The target is a SnoaL-like protein from Actinomycetota, and the binder is a nanobody.

Target sequence: MGTGSLAVVDAWLNAVNRRDADALQRLTHTQVQIAGPRGNGIMDRAVLADWLARAGFSADQLRWFCGGDGSVVVEQDARWTEVSSNDELGRACIASRFVIRDGRVASYQRHDDGLRAALTAAGLSTDDEVLDRAHH

Starting nanobody: EVQLVESGGGLVQPGGSLRLSCAASDYTSSINIMGWYRQAPGKGREFVAAISRGGITSYADSVKGRFTISRDNSKNTVYLQMNSLRAEDTAVYYCAALDSSYLDEFYWGQGTQVTVSS

In silico complex, binder last:
Amino acid sequence: MGTGSLAVVDAWLNAVNRRDADALQRLTHTQVQIAGPRGNGIMDRAVLADWLARAGFSADQLRWFCGGDGSVVVEQDARWTEVSSNDELGRACIASRFVIRDGRVASYQRHDDGLRAALTAAGLSTDDEVLDRAHH
Amino acid sequence: EVQLVESGGGLVQPGGSLRLSCAASDYTSSINIMGWYRQAPGKGREFVAAISRGGITSYADSVKGRFTISRDNSKNTVYLQMNSLRAEDTAVYYCAALDSSYLDEFYWGQGTQVTVSS
């Protein structure tokens, strides 16, 4: 269900922003498809806790797109901070692509080349945008 | 895997200038952020400056107005122009790169020594 997938991704991204590794892992399959430094691979979800510890990634979610197959794309205003100093390292407008299966994240890939690339990879278009997303 | 090679360090008198460079190699995706950190003897590593692929810069307060970071995306190379150098700028300067292709990975160079003394 498209609205269920949106809720999972929203909770997942909010867990990232608040550095809640336990919530993030509970929202993720034990084996998750994640892109590696030179490609992608299936990894143990524990890598997400390591990610939060070494990276100060956070993002404001801008636009949301949803397919009927559990695919979600989110355009984001991303920020990175240096963990020990909290100094800002940079900002970028990016997109993240998710696949949700059985109420948990099964796949996560970031598209630093922007929204169009993420939509193409997900088999989605701007027609799939969720414009009236209710969020409490 | 990203490999970083720094150059440009050296000995300089107070008030002098140096230009550091750092080239990134062996990568398969975009490097979103490149920057410089430094570590003085007996102190922890501290942030100096960073620049995004899009040209957005950040500086530590201690170097604002004296240091300028720039980037040549075609060469994946970052530069740090250091002017009006002071004794407290003496440190090993490390290049850093953030590969943000899926899960943010920081890569560090070997460091280059900058010494400011009369």

The target site includes helix residues Trp51 and Arg54, strand residues Ile34, Trp80, Leu89 and Arg110, and loop residues Pro37, Glu88 and Asp112. Both chains are numbered sequentially, without an antibody numbering scheme. All structures and mutation effects here come from computational prediction, not measurement.

How is p.Glu105Leu expected to bind relative to the starting design? Glu105, in the binder's CDR3, forms a salt bridge with target Arg54. Binding is likely comparable, so the start remains the running best. Leucine only grazes Arg54, but new binder contacts with target Glu88 may offset the lost bridge.

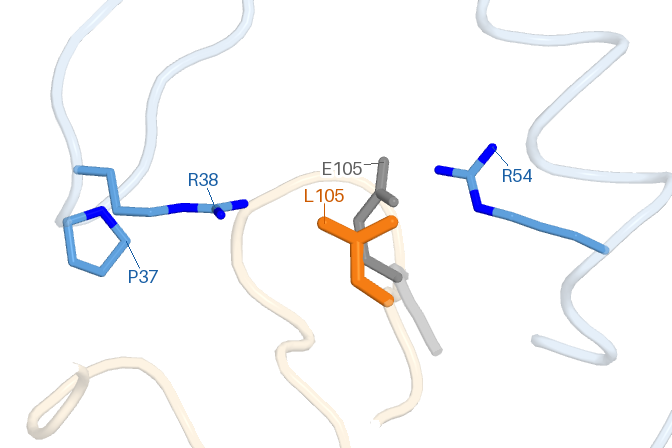
The p.Glu105Leu site near target Pro37, Arg38 and Arg54, with the old side chain gray, the new one orange and target residues blue. Dashes in these pictures mark polar contacts in a single prediction; the discussion ignores those that don't recur across predictions.

Does p.Ile56Ser make a stronger binder, a weaker one or no difference? Ile56 in CDR2 just brushes target Arg91. No real change is predicted, and the mutation is not kept. Serine finds no steady partner, suggesting that this position contributes little.

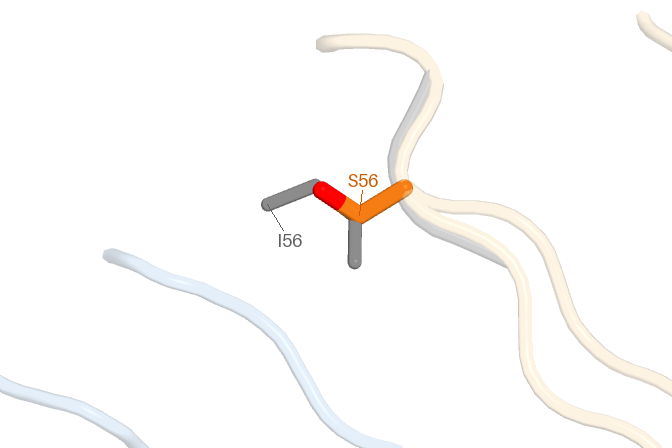
The p.Ile56Ser site, with the old binder laid onto the new pose and no target residue close enough to draw.

Is p.Asp104Asn stronger or weaker than the running best? Asp104 in CDR3 hydrogen-bonds to target Trp51, Trp80 and Arg54, rests against Ala55 and forms a salt bridge with Arg110. The mutant is predicted to be weaker and is dropped. It has no reliable pose. Asparagine is similar in size but neutral, so the charge pairing with Arg110 probably matters.

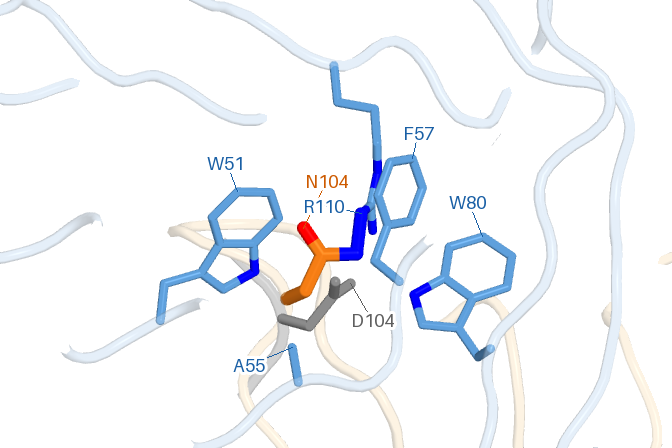
The p.Asp104Asn site with target Trp51, Ala55, Phe57, Trp80 and Arg110.

What is expected of p.Leu103Asp? Leu103 in CDR3 lies against target Ile34, Val47 and Trp51. Binding is likely on par with the running best, which stays. Aspartate forms a salt bridge with target Arg54, which may compensate for the lost hydrophobic contact.

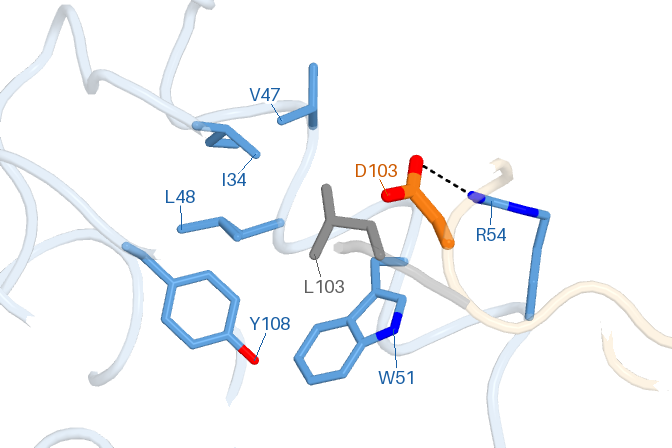
The p.Leu103Asp site with target Ile34, Val47, Leu48, Trp51, Arg54 and Tyr108.

Does p.Ser52Met strengthen binding, weaken it or leave it alone? Ser52 in CDR2 makes only glancing contact with target Arg91. Predicted binding is stronger, and this mutant becomes the running best. Methionine lies against Arg91, plausibly because its longer, nonpolar chain covers surface that serine hardly reaches.

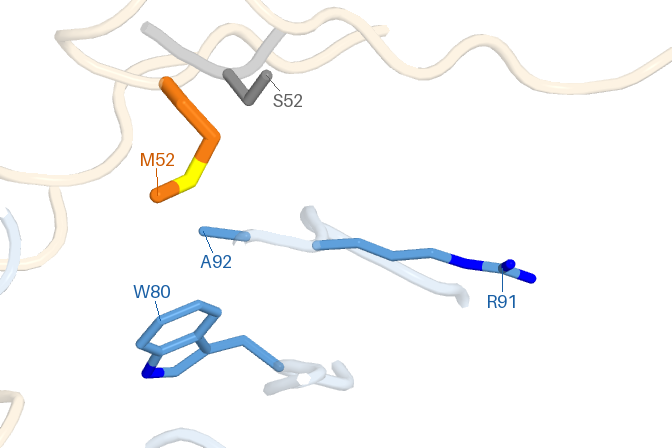
The p.Ser52Met site with target Trp80, Arg91 and Ala92.

Is p.Ile33Thr the stronger or the weaker binder? Ile33 in CDR1 nestles against target Trp80 and Leu89. The mutant is predicted to be far weaker and is discarded. No dependable pose emerges. Threonine keeps the branching but is smaller and more polar, which probably suits this hydrophobic patch poorly.

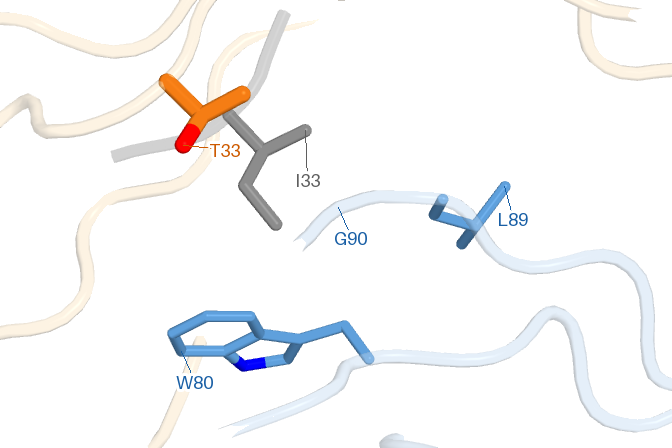
The p.Ile33Thr site with target Trp80, Leu89 and Gly90.

How should p.Tyr102Phe compare with the running best? Tyr102 in CDR3 now only skims target Arg54. Binding is likely comparable, and tyrosine stays. Phenylalanine meets target Ala35 and Met43 without evident benefit, and the hydroxyl seems dispensable.

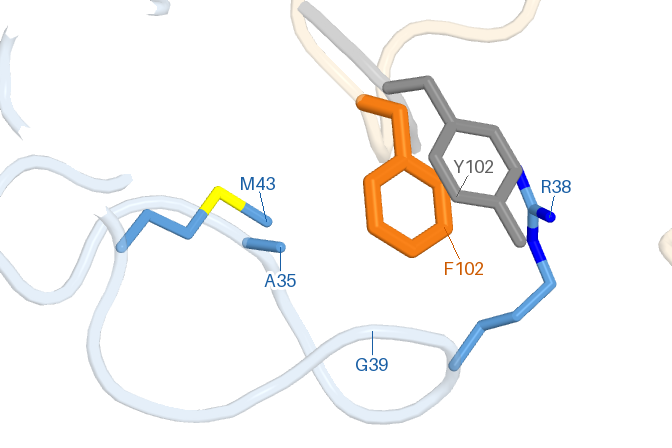
The p.Tyr102Phe site with target Ala35, Arg38, Gly39 and Met43.

Where does p.Ser100Asp belong: stronger, weaker or unchanged? Ser100 in CDR3 lightly touches target Arg110 and Asp112. The prediction is weaker binding, so serine stays. The mutant's placement is uncertain, but repulsion from Asp112 may outweigh any attraction to Arg110.

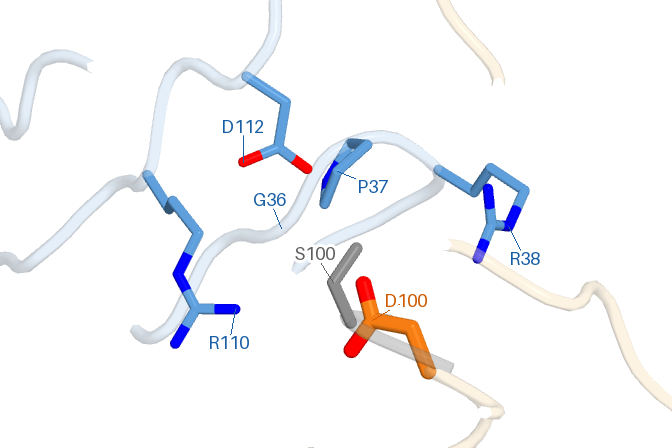
The p.Ser100Asp site with target Gly36, Pro37, Arg38, Arg110 and Asp112.

Is p.Ser29Tyr stronger or weaker than the running best? Ser29 in CDR1 has no consistent target contact. The two are predicted to be about level, and the mutation is not kept. Tyrosine also finds no lasting partner, so its bulk apparently goes unused.

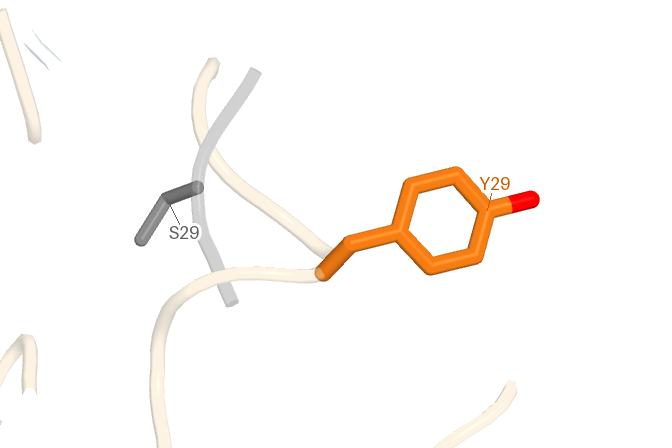
The p.Ser29Tyr site, with the old binder laid onto the new pose and no target residue close enough to draw.

What is the outlook for p.Ile33Ser/p.Ile56Leu/p.Asp104Met/p.Phe106Val? Binder Ile33 contacts target Trp80 and Leu89, while Ile56 has no steady partner. Binder Asp104 engages target Trp51, Ala55, Trp80 and Arg110, and Phe106 in CDR3 leans on target Arg54 and Ala55. Binding is likely severely impaired, and the set is dropped. No trustworthy pose results. The single mutants make positions 33 and 104 suspects, but blame cannot be assigned.

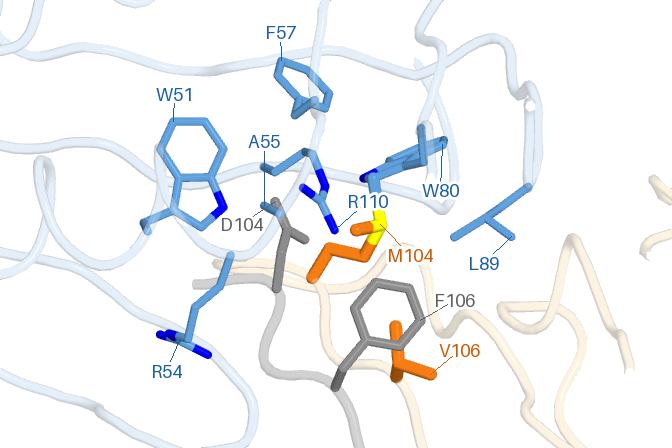
The p.Asp104Met and p.Phe106Val sites with target Trp51, Arg54, Ala55, Phe57, Trp80, Leu89 and Arg110.

Is binding stronger, weaker or unchanged with p.Ser58Tyr/p.Ser101Ala/p.Leu103Ile/p.Phe106Met? Ser58 in CDR2 grazes target Glu88 and Leu89, and Ser101 in CDR3 has no regular contact. Binder Leu103 meets target Ile34, Val47 and Trp51, with a backbone hydrogen bond to Arg54, while Phe106 meets target Arg54 and Ala55. Predicted binding is far weaker, so none is kept. The pose is unresolved, leaving no contacts to explain the loss or single out a mutation.

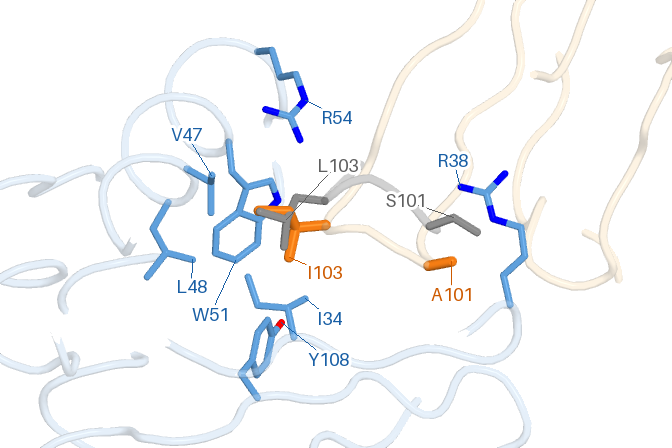
The p.Leu103Ile and p.Ser101Ala sites with target Ile34, Arg38, Val47, Leu48, Trp51, Arg54 and Tyr108.

Is p.Tyr102Lys a stronger or weaker binder than the running best? Binder Tyr102 has only its faint contact with target Arg54. The mutant is predicted to be stronger and becomes the running best, carrying Met52 along. Lysine lies against target Gly36. A slender, flexible chain may fit this loop better than either aromatic ring, though that contact hardly explains the gain.

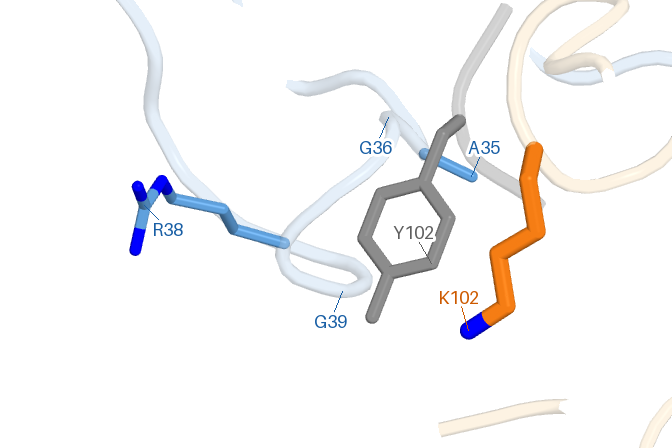
The p.Tyr102Lys site with target Ala35, Gly36, Arg38 and Gly39.

What is expected of p.Glu105Leu in this background? Binder Glu105 now touches target Pro37 as well as pairing with Arg54. Binding is likely much impaired, and glutamate stays. The mutant has no convincing pose. The same mutation was neutral earlier, so the value of the salt bridge seems to depend on the surrounding residues.

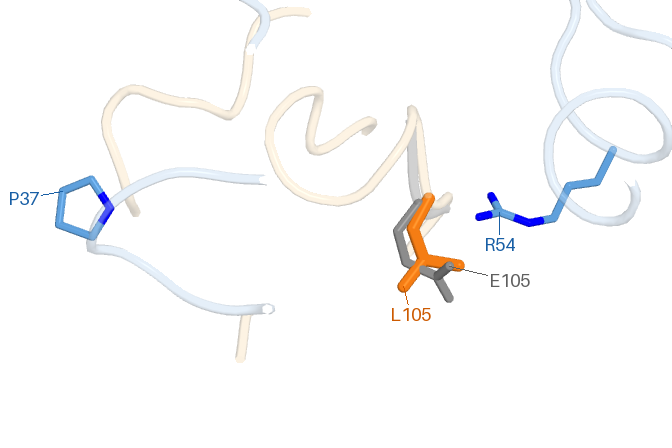
The p.Glu105Leu site with target Pro37 and Arg54.

Does p.Ser58Asp count as stronger, weaker or no change? Binder Ser58 now hydrogen-bonds to the backbone of target Glu88 and sits against Leu89. Predicted binding is far weaker, and serine is retained. No pose is well supported. Aspartate cannot donate the hydroxyl's hydrogen bond and brings negative charge near target Asp87 and Glu88, either of which could hurt.

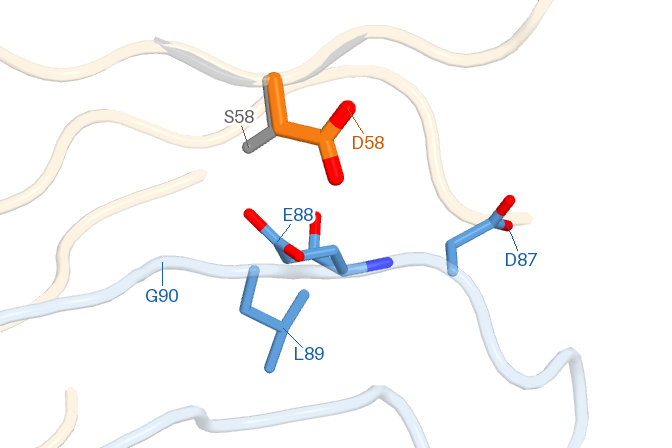
The p.Ser58Asp mutant laid onto the earlier design's pose, with target Asp87, Glu88, Leu89 and Gly90.

Is p.Asn32Val/p.Met52Ser/p.Ile56Ser/p.Glu105Leu stronger or weaker than the running best? Asn32 in CDR1 brushes target Trp80 and Asp112, and binder Met52 covers target Trp80, Gly90 and Arg91. Binder Ile56 grazes target Arg91, while Glu105 contacts target Pro37 and Arg54. The mutant is predicted to be far stronger and becomes the running best. Val32 settles against Trp80 and Ala92, Ser52 skims Gly90 and Arg91, Ser56 has no steady partner, and Leu105 keeps the Pro37 contact. Binder Ser30 and Arg53 gain hydrogen bonds to target Asp112 and Cys93, respectively. Valine's nonpolar fit is a plausible contributor, but no mutant isolates it, and the group succeeds despite including a mutation that was harmful alone in this background.

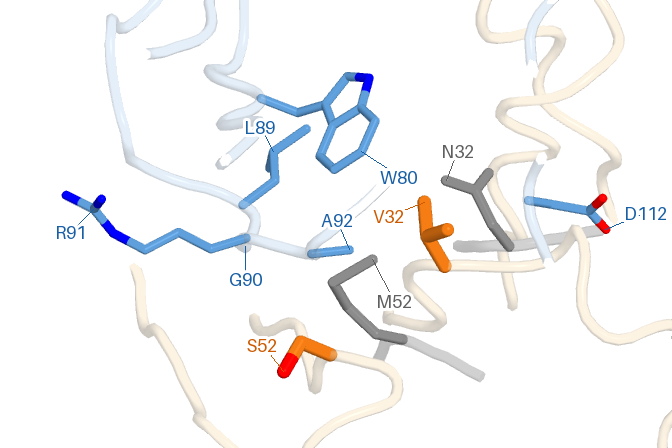
The p.Met52Ser and p.Asn32Val sites with target Trp80, Leu89, Gly90, Arg91, Ala92 and Asp112.

This mutant is the best design overall, with a confidently modelled interface and far better predicted binding than the start. It carries p.Asn32Val/p.Ile56Ser/p.Tyr102Lys/p.Glu105Leu, with position 52 back to serine.

Final nanobody: EVQLVESGGGLVQPGGSLRLSCAASDYTSSIVIMGWYRQAPGKGREFVAAISRGGSTSYADSVKGRFTISRDNSKNTVYLQMNSLRAEDTAVYYCAALDSSKLDLFYWGQGTQVTVSS

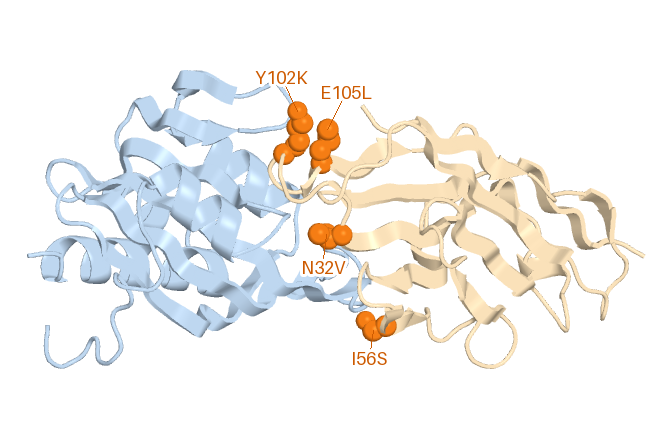
The final complex, with the target pale blue, the binder pale orange and side chains that differ from the start as orange spheres.

The predictions favor a binder that covers target Trp80 and its neighbors with hydrophobic side chains, above all Ile33, joined in the final design by Val32 and Leu98. They also favor aspartate at binder position 104, pairing with target Arg110 and hydrogen-bonding to Trp51 and Trp80. Small, neutral serines suit binder positions 58 and 100, near target Glu88 and Asp112, and lysine does better than an aromatic ring at 102. Binder position 103 accepts leucine or aspartate, positions 29 and 56 tolerate the single changes tried, and the preferences at 52 and 105 appear to depend on the rest of the design. The changes to avoid are a smaller, polar residue at binder position 33, loss of the charge at 104, and an acidic side chain at 58 or 100.